# Mutating a minibinder against a carbonic anhydrase

The target is a carbonic anhydrase from Pseudomonadota.

Target sequence: MHDCCSHKVAGFSRRQAFGMIALGGGVSLLSTLAPGLARARGHTDMLLLTCMDYRLTEETIAYMDGRGLRDKYDHVVLAGASLGALTDKYPSWGETFWSHLDVAINLHAIHKVMVLDHRDCGAYKVILGANAVDSPDKELAAHTQALHALQKEIKRRHEHLEVELGLMALDGKVQEIA

Starting minibinder: VNPDDLNPELNEYQNRKLRFTRLRFELRKKYRAEAAARGELTPEADQAIKLQVKREIMEILDAEDAAAAQ

The predicted pose of the binder on its target:
Amino acid sequence: MHDCCSHKVAGFSRRQAFGMIALGGGVSLLSTLAPGLARARGHTDMLLLTCMDYRLTEETIAYMDGRGLRDKYDHVVLAGASLGALTDKYPSWGETFWSHLDVAINLHAIHKVMVLDHRDCGAYKVILGANAVDSPDKELAAHTQALHALQKEIKRRHEHLEVELGLMALDGKVQEIA
Amino acid sequence: VNPDDLNPELNEYQNRKLRFTRLRFELRKKYRAEAAARGELTPEADQAIKLQVKREIMEILDAEDAAAAQ
Repeated sequence: MHDCCSHKVAGFSRRQAFGMIALGGGVSLLSTLAPGLARARGHTDMLLLTCMDYRLTEETIAYMDGRGLRDKYDHVVLAGASLGALTDKYPSWGETFWSHLDVAINLHAIHKVMVLDHRDCGAYKVILGANAVDSPDKELAAHTQALHALQKEIKRRHEHLEVELGLMALDGKVQEIA
Repeated sequence: VNPDDLNPELNEYQNRKLRFTRLRFELRKKYRAEAAARGELTPEADQAIKLQVKREIMEILDAEDAAAAQ
């Protein structure tokens, strides 16, 4: 169906109508006959954008689990998260984010994006220079600026999406950014 | 604080973050090796080690911050 109902993931012959390989008909039929089941299996609420920093993978999962969001978000990981999606220094990073957001909207009907930056981000140091983030207040300000800029651009492109912004410290504590 | 953990080109805030990362690596490695030597490194023990290390790092860094402020 999205792959889509119209072309069914893969093709099949008449001999394969019941044992469907490619798909597609079986999936469509299942969706038609059991809407609640399809809804329970194929829907996510949101896309989460985080940085690739290896130190915070488990903390990110724990944060989302603690919010009851296990199995409810698509996860995009991109160096620098908000800044990575915006920077002119690496335009393909932003192109990747936007195309993945389109996939999440079209396939999973998400209604929300969460952008979760983190402190001590290597991409911020590379893109903005280490002195731009060399105090707690400058670091917070740089992240807040990028988070707000990405929020504004998400809303401009997809006004129906809710956007939540956060900043995770190295110990895993998250500060919400209004 | 261990002077070998400091980068003189970085300020105190930057060095604190660098030290967090080095302690995370060193303490996880130490406790995992100790548990493995006892035959006790299960997934559950490893998760407990990660939580213990996080708490211990914050205690170390907070104590160093308090000492530097005196």

Every structure and every change in binding described here was predicted by computation, and none was measured.

## 1. Y13F + T21Y

Predicted binding of Y13F + T21Y was much weaker than that of the starting design. The binder's Tyr13 had hydrogen-bonded to the target's Arg119 and Glu139, and its Thr21 to the target's Arg55. Phenylalanine lacks tyrosine's hydroxyl, and tyrosine is far bulkier than threonine, so either change could have hurt. The mutant could not be placed reliably on the target.

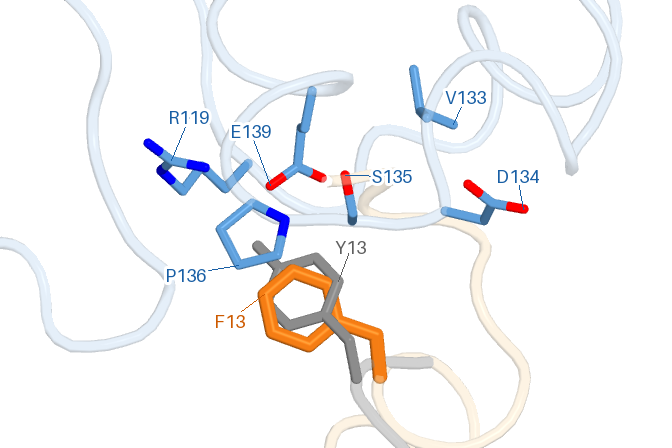
Y13F laid onto the earlier pose near the target's Arg119, Pro136 and Glu139, with the old side chain gray, the new one orange and target residues blue. Throughout, dashed lines are the polar contacts of just the one model drawn; only those that persist from model to model count as bonds in the text.

## 2. K17N

K17N made the modelled interaction stronger and became the running best. The binder's Lys17, on its first helix, had formed salt bridges with the target's Asp120 and Glu139, but also sat near the target's positive Lys125. Asn17 gave up both the attraction and the repulsion while still resting against the target's Asp120 and Leu170. A compact, neutral, polar side chain may suit this patch of mixed charge better.

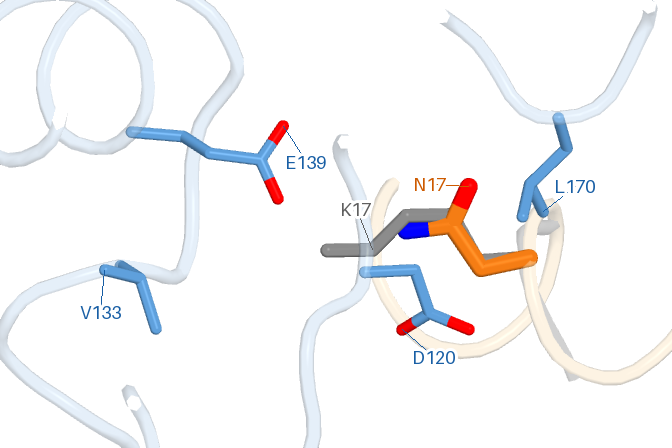
K17N with the target's Asp120, Glu139 and Leu170.

## 3. Y13L + F20I

Y13L + F20I was expected to be a far weaker binder than the running best. The binder's Tyr13 had lain across the target's Ser135, Pro136 and Glu139, and its Phe20 against the target's Leu170 and Asp171. Branched side chains may cover these surfaces less well than flat rings, but no trustworthy complex emerged to show which loss mattered.

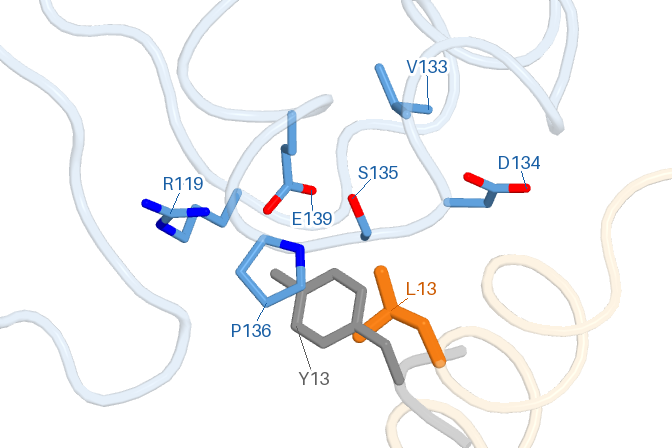
Y13L laid onto the earlier pose beside the target's Ser135, Pro136 and Glu139.

## 4. F20N + K50R

With F20N + K50R, the modelled interaction got much weaker. On the binder's second helix, Arg50 kept the salt bridge that Lys50 had made with the target's Glu58. The smaller, polar Asn20 still touched the target's Leu170 but no longer reached Asp171. That makes the lost ring the likelier cause, although the mutations were not tested separately.

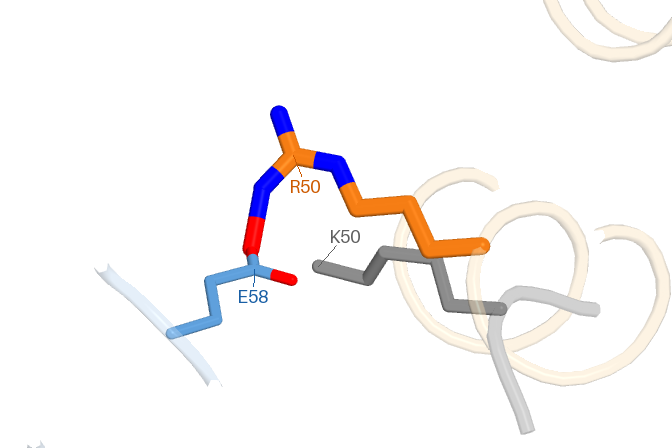
K50R next to the target's Glu58.

## 5. K50M

On its own, K50M was expected to reduce affinity. Lacking a charge, the binder's Met50 lost the salt bridge to the target's Glu58 and only grazed Glu58 and Glu59. The binder's Arg24 picked up salt bridges to both glutamates, but its Asp46 now sat near the similarly negative Glu58. In this setting, methionine seemingly made too little contact to replace the lysine.

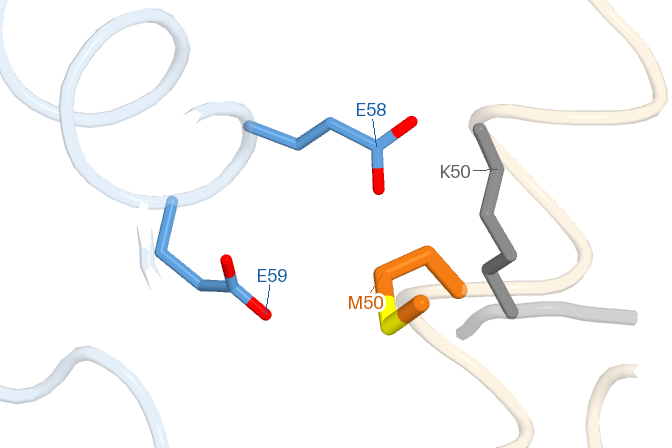
K50M with the target's Glu58 and Glu59.

## 6. Q14E + F25D

Predicted binding was stronger for Q14E + F25D, which became the new running best. The binder's Phe25 had made no lasting contact, whereas Asp25 rested against the target's Tyr54 and hydrogen-bonded to it. Glu14 touched the target's Asp134 as Gln14 had, now with an unfavorable pairing of negative charges, and the binder's Met58 lost touch with the target's Asp171. The new hydrogen bond is a plausible source of the gain, but neither mutation was tried alone.

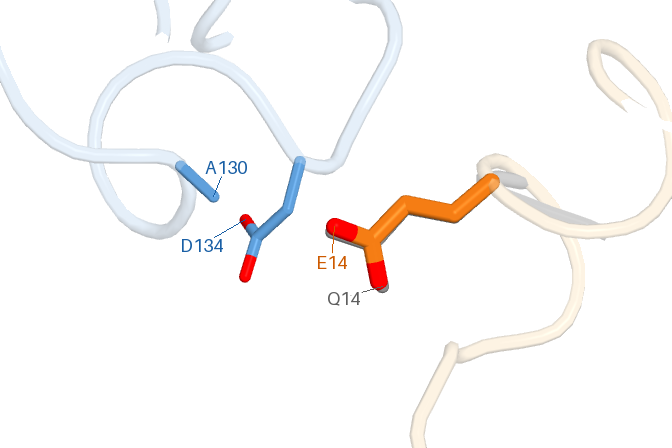
Q14E near the target's Ala130 and Asp134.

## 7. K54G

The K54G mutant was expected to be a weaker binder than the running best. The binder's Lys54 had leaned on the target's Asp171 and hydrogen-bonded to its backbone. Gly54, with no side chain, did neither, and renewed contact between the binder's Met58 and that aspartate apparently did not compensate. Glycine also tends to destabilize helices, which may have added to the cost.

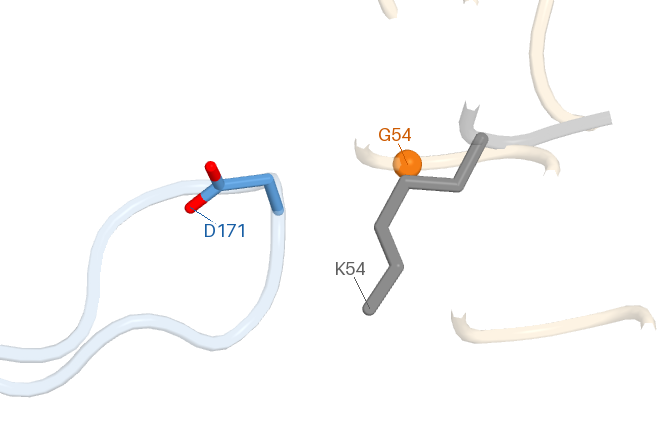
K54G beside the target's Asp171.

## 8. F20L + D25V

F20L + D25V weakened predicted binding sharply. Leucine removed the binder's ring from beside the target's Leu170 and Asp171, and valine's side chain cannot make the hydrogen bond that Asp25 had formed with the target's Tyr54. The mutant's placement was too uncertain to reveal new contacts or to divide the blame.

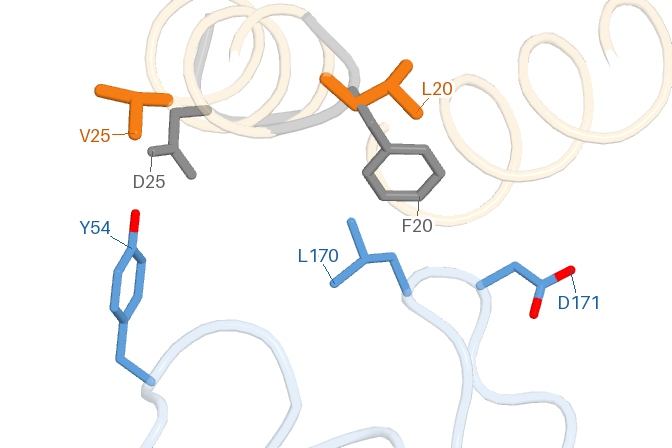
F20L + D25V with the target's Tyr54, Leu170 and Asp171.

## 9. F20M + R24T

F20M + R24T was expected to reduce affinity greatly. The binder's Met20 preserved contact with the target's Leu170 and Asp171. Its Arg24, however, had lain along the target's Arg55 and hydrogen-bonded to that residue's backbone, while the short Thr24 made no persistent contact. Among the binder's other residues, Arg28 lost its salt bridge to the target's Glu58 and Lys50 gained one to Glu59. Arginine's reach probably mattered, though the methionine may have contributed too.

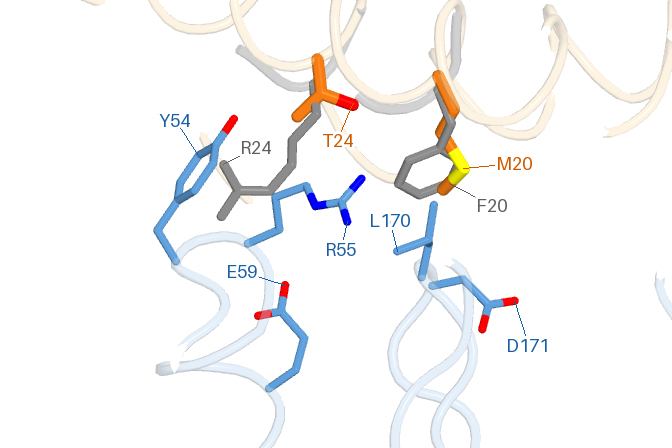
F20M + R24T with the target's Arg55, Leu170 and Asp171.

## 10. N17Y + F20V

The modelled interaction became far weaker with N17Y + F20V. The binder's Asn17 and Phe20, about a helical turn apart, had both touched the target's Leu170. Enlarging one and shrinking the other may have spoiled that shared fit, but the prediction gave no dependable arrangement in which to check.

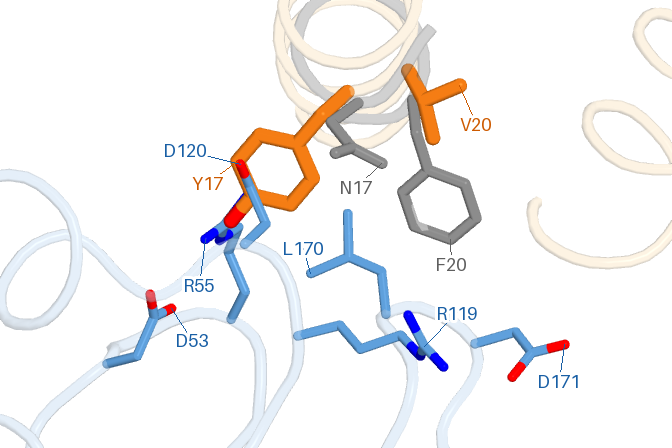
N17Y + F20V laid onto the earlier pose near the target's Asp120, Leu170 and Asp171.

## 11. N17L

N17L alone made predicted binding much weaker, and the mutant found no convincing position on the target. The binder's Asn17 had sat against the target's Asp120 and Leu170. Leucine is similar in size but cannot hydrogen-bond through its side chain, and covering a carboxylate with hydrocarbon is generally costly. Since both lysine and asparagine had been accommodated here, the site appears to prefer a polar tip.

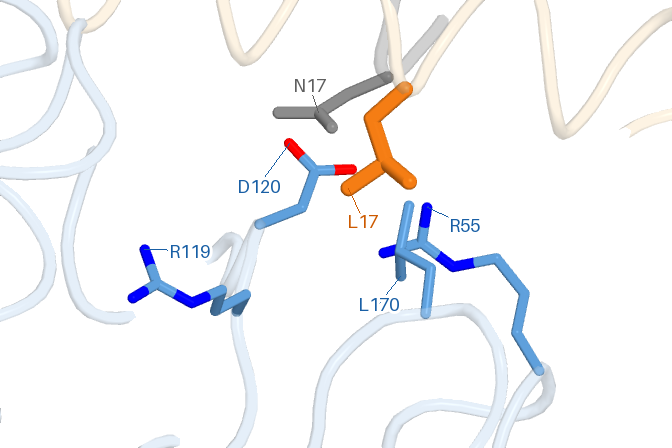
N17L laid onto the earlier pose among the target's Arg55, Arg119, Asp120 and Leu170.

## 12. T21D

T21D was expected to yield a much weaker binder. The binder's Asp21 replaced threonine's hydrogen bond to the target's Arg55 with a salt bridge, but also brought negative charge near the target's Asp120. Elsewhere, the binder's Asp25, Arg28 and Lys54 lost their bonds to the target's Tyr54, Glu58 and Asp171 backbone, respectively. Lys54 gained a salt bridge to the target's Glu59, and the binder's Met58 touched Asp171. The repulsion and rearrangement apparently outweighed the new ion pairs.

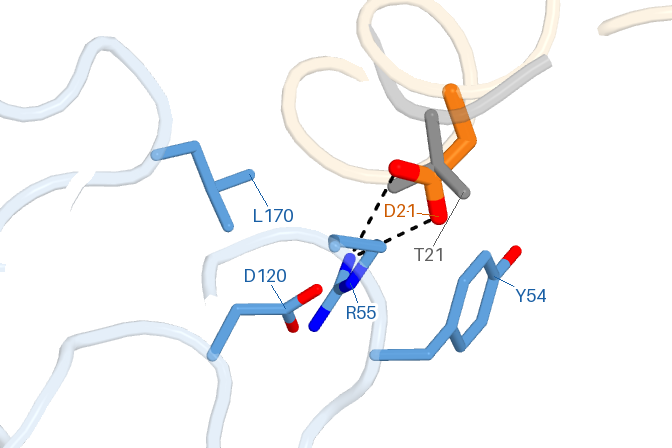
T21D with the target's Arg55 and Asp120.

## 13. K50M + K54N

Together, K50M + K54N were expected to enhance affinity, and this mutant took over as the running best. The binder's Asn54 kept lysine's hydrogen bond to the target's Asp171 backbone and added one to the target's Glu59. Met50 gave up the salt bridge to the target's Glu58 but settled against both Glu58 and Glu59, and the binder's Met58 regained contact with Asp171.

K50M had weakened predicted binding in mutant 5, so its effect may depend on its surroundings. Perhaps the shorter Asn54 let the second helix sit more snugly. However, K54N was never tried alone, and the background now included Q14E + F25D.

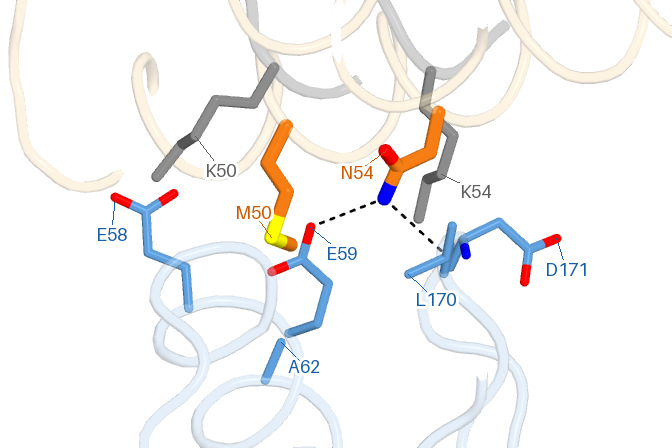
K50M + K54N with the target's Glu58, Glu59 and Asp171.

## 14. M50F

Predicted binding was weaker after M50F. The binder's Phe50 touched the target's Glu58 but no longer Glu59. Nearby, the binder's Gln47 gained a hydrogen bond to Glu58, and its Leu51 met both glutamates. On the first helix, though, Asn17 lost the target's Leu170, Phe20 lost Asp171, and Arg24 lost its bond to the Arg55 backbone. The rigid ring may have nudged the binder out of its fit.

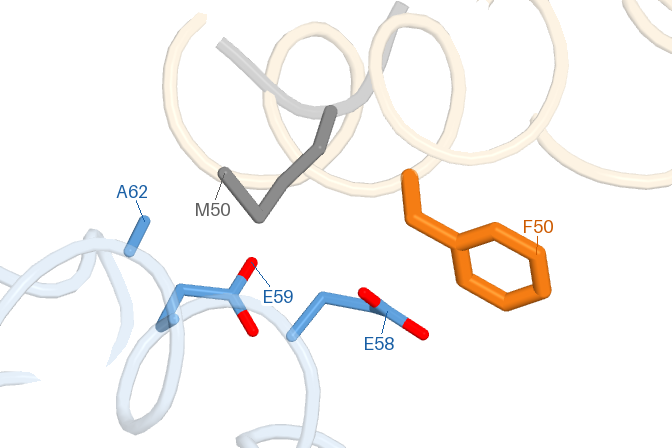
M50F beside the target's Glu58, Glu59 and Ala62.

## 15. N11Q + D46E

N11Q + D46E left the modelled interaction much weaker, although each mutation added just one methylene group. The binder's loop residue Asn11 had hydrogen-bonded to the backbone of the target's Asp134, and its Asp46 had sat unfavorably near the target's Glu58. Neither replacement kept in touch with the target. The binder shifted, and its Tyr13 left the target's Ser135, Pro136 and Glu139 to hydrogen-bond with Arg55 and the Asp120 backbone. Asn11 may have been an anchor, though its role was not isolated.

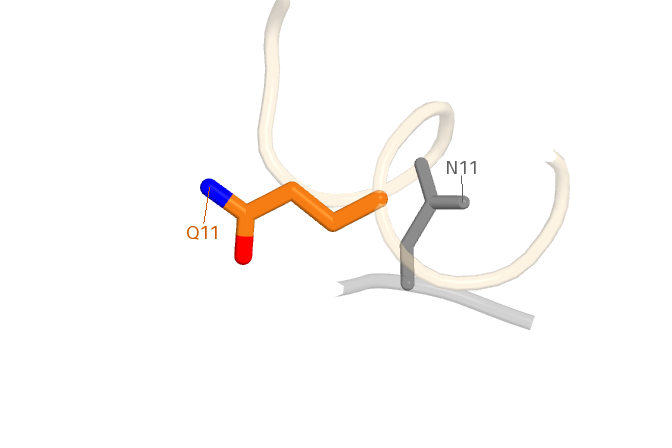
N11Q, with the old binder laid onto the new pose and no target residue close enough to draw.

## 16. E14M + N17L

E14M + N17L was expected to be a far weaker binder than the running best, and it docked differently. The binder's Met14 lost the contact Glu14 had made with the target's Asp134. Leu17 lay against the target's Tyr54 and Arg55, away from asparagine's partners Asp120 and Leu170. This fits the poor showing of N17L in mutant 11, and leaves the effect of E14M unclear.

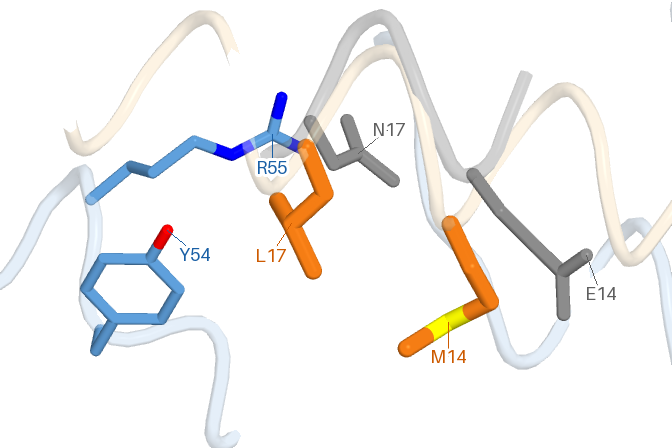
E14M + N17L near the target's Tyr54 and Arg55, with the old binder laid onto the new pose.

## The final design

Mutant 13 was the best overall, carrying Q14E + K17N + F25D + K50M + K54N. Its interface was modelled with confidence, and its predicted binding was much stronger than the starting design's.

Final sequence: VNPDDLNPELNEYENRNLRFTRLRDELRKKYRAEAAARGELTPEADQAIMLQVNREIMEILDAEDAAAAQ

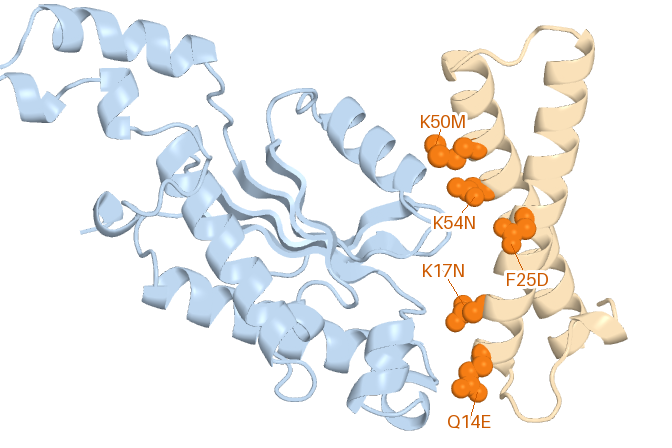
The final complex, with the target pale blue, the binder pale orange and side chains that differ from the start as orange spheres.

## What this target wants

Along the binder's first helix, the predictions favor small, neutral, polar side chains at 17 and 21: asparagine against the target's Asp120 and Leu170, and threonine bonded to its Arg55. They also favor keeping the binder's Tyr13 over the target's Pro136 and Glu139, and Phe20 over Leu170 and Asp171. Every mutant that replaced either ring fared much worse, though each carried a second mutation.

With the same caveat, the models favor the binder's Asn11 and Arg24 for reaching the target's backbone, and Asp25 as a hydrogen-bond partner for the target's Tyr54. In the final model, the binder's Arg28 and Arg32 supplied positive charge to the target's acidic Glu58 and Glu59 patch. On the second helix, the preferred pairing was a flexible Met50 against those glutamates with a polar Asn54 linking the target's Glu59 and Asp171.

The predictions argue against leucine at binder position 17, aspartate at 21, phenylalanine at 50 and glycine at 54. They also caution against chasing salt bridges on this charged surface, since both K17N and K50M + K54N gave up ion pairs and strengthened predicted binding.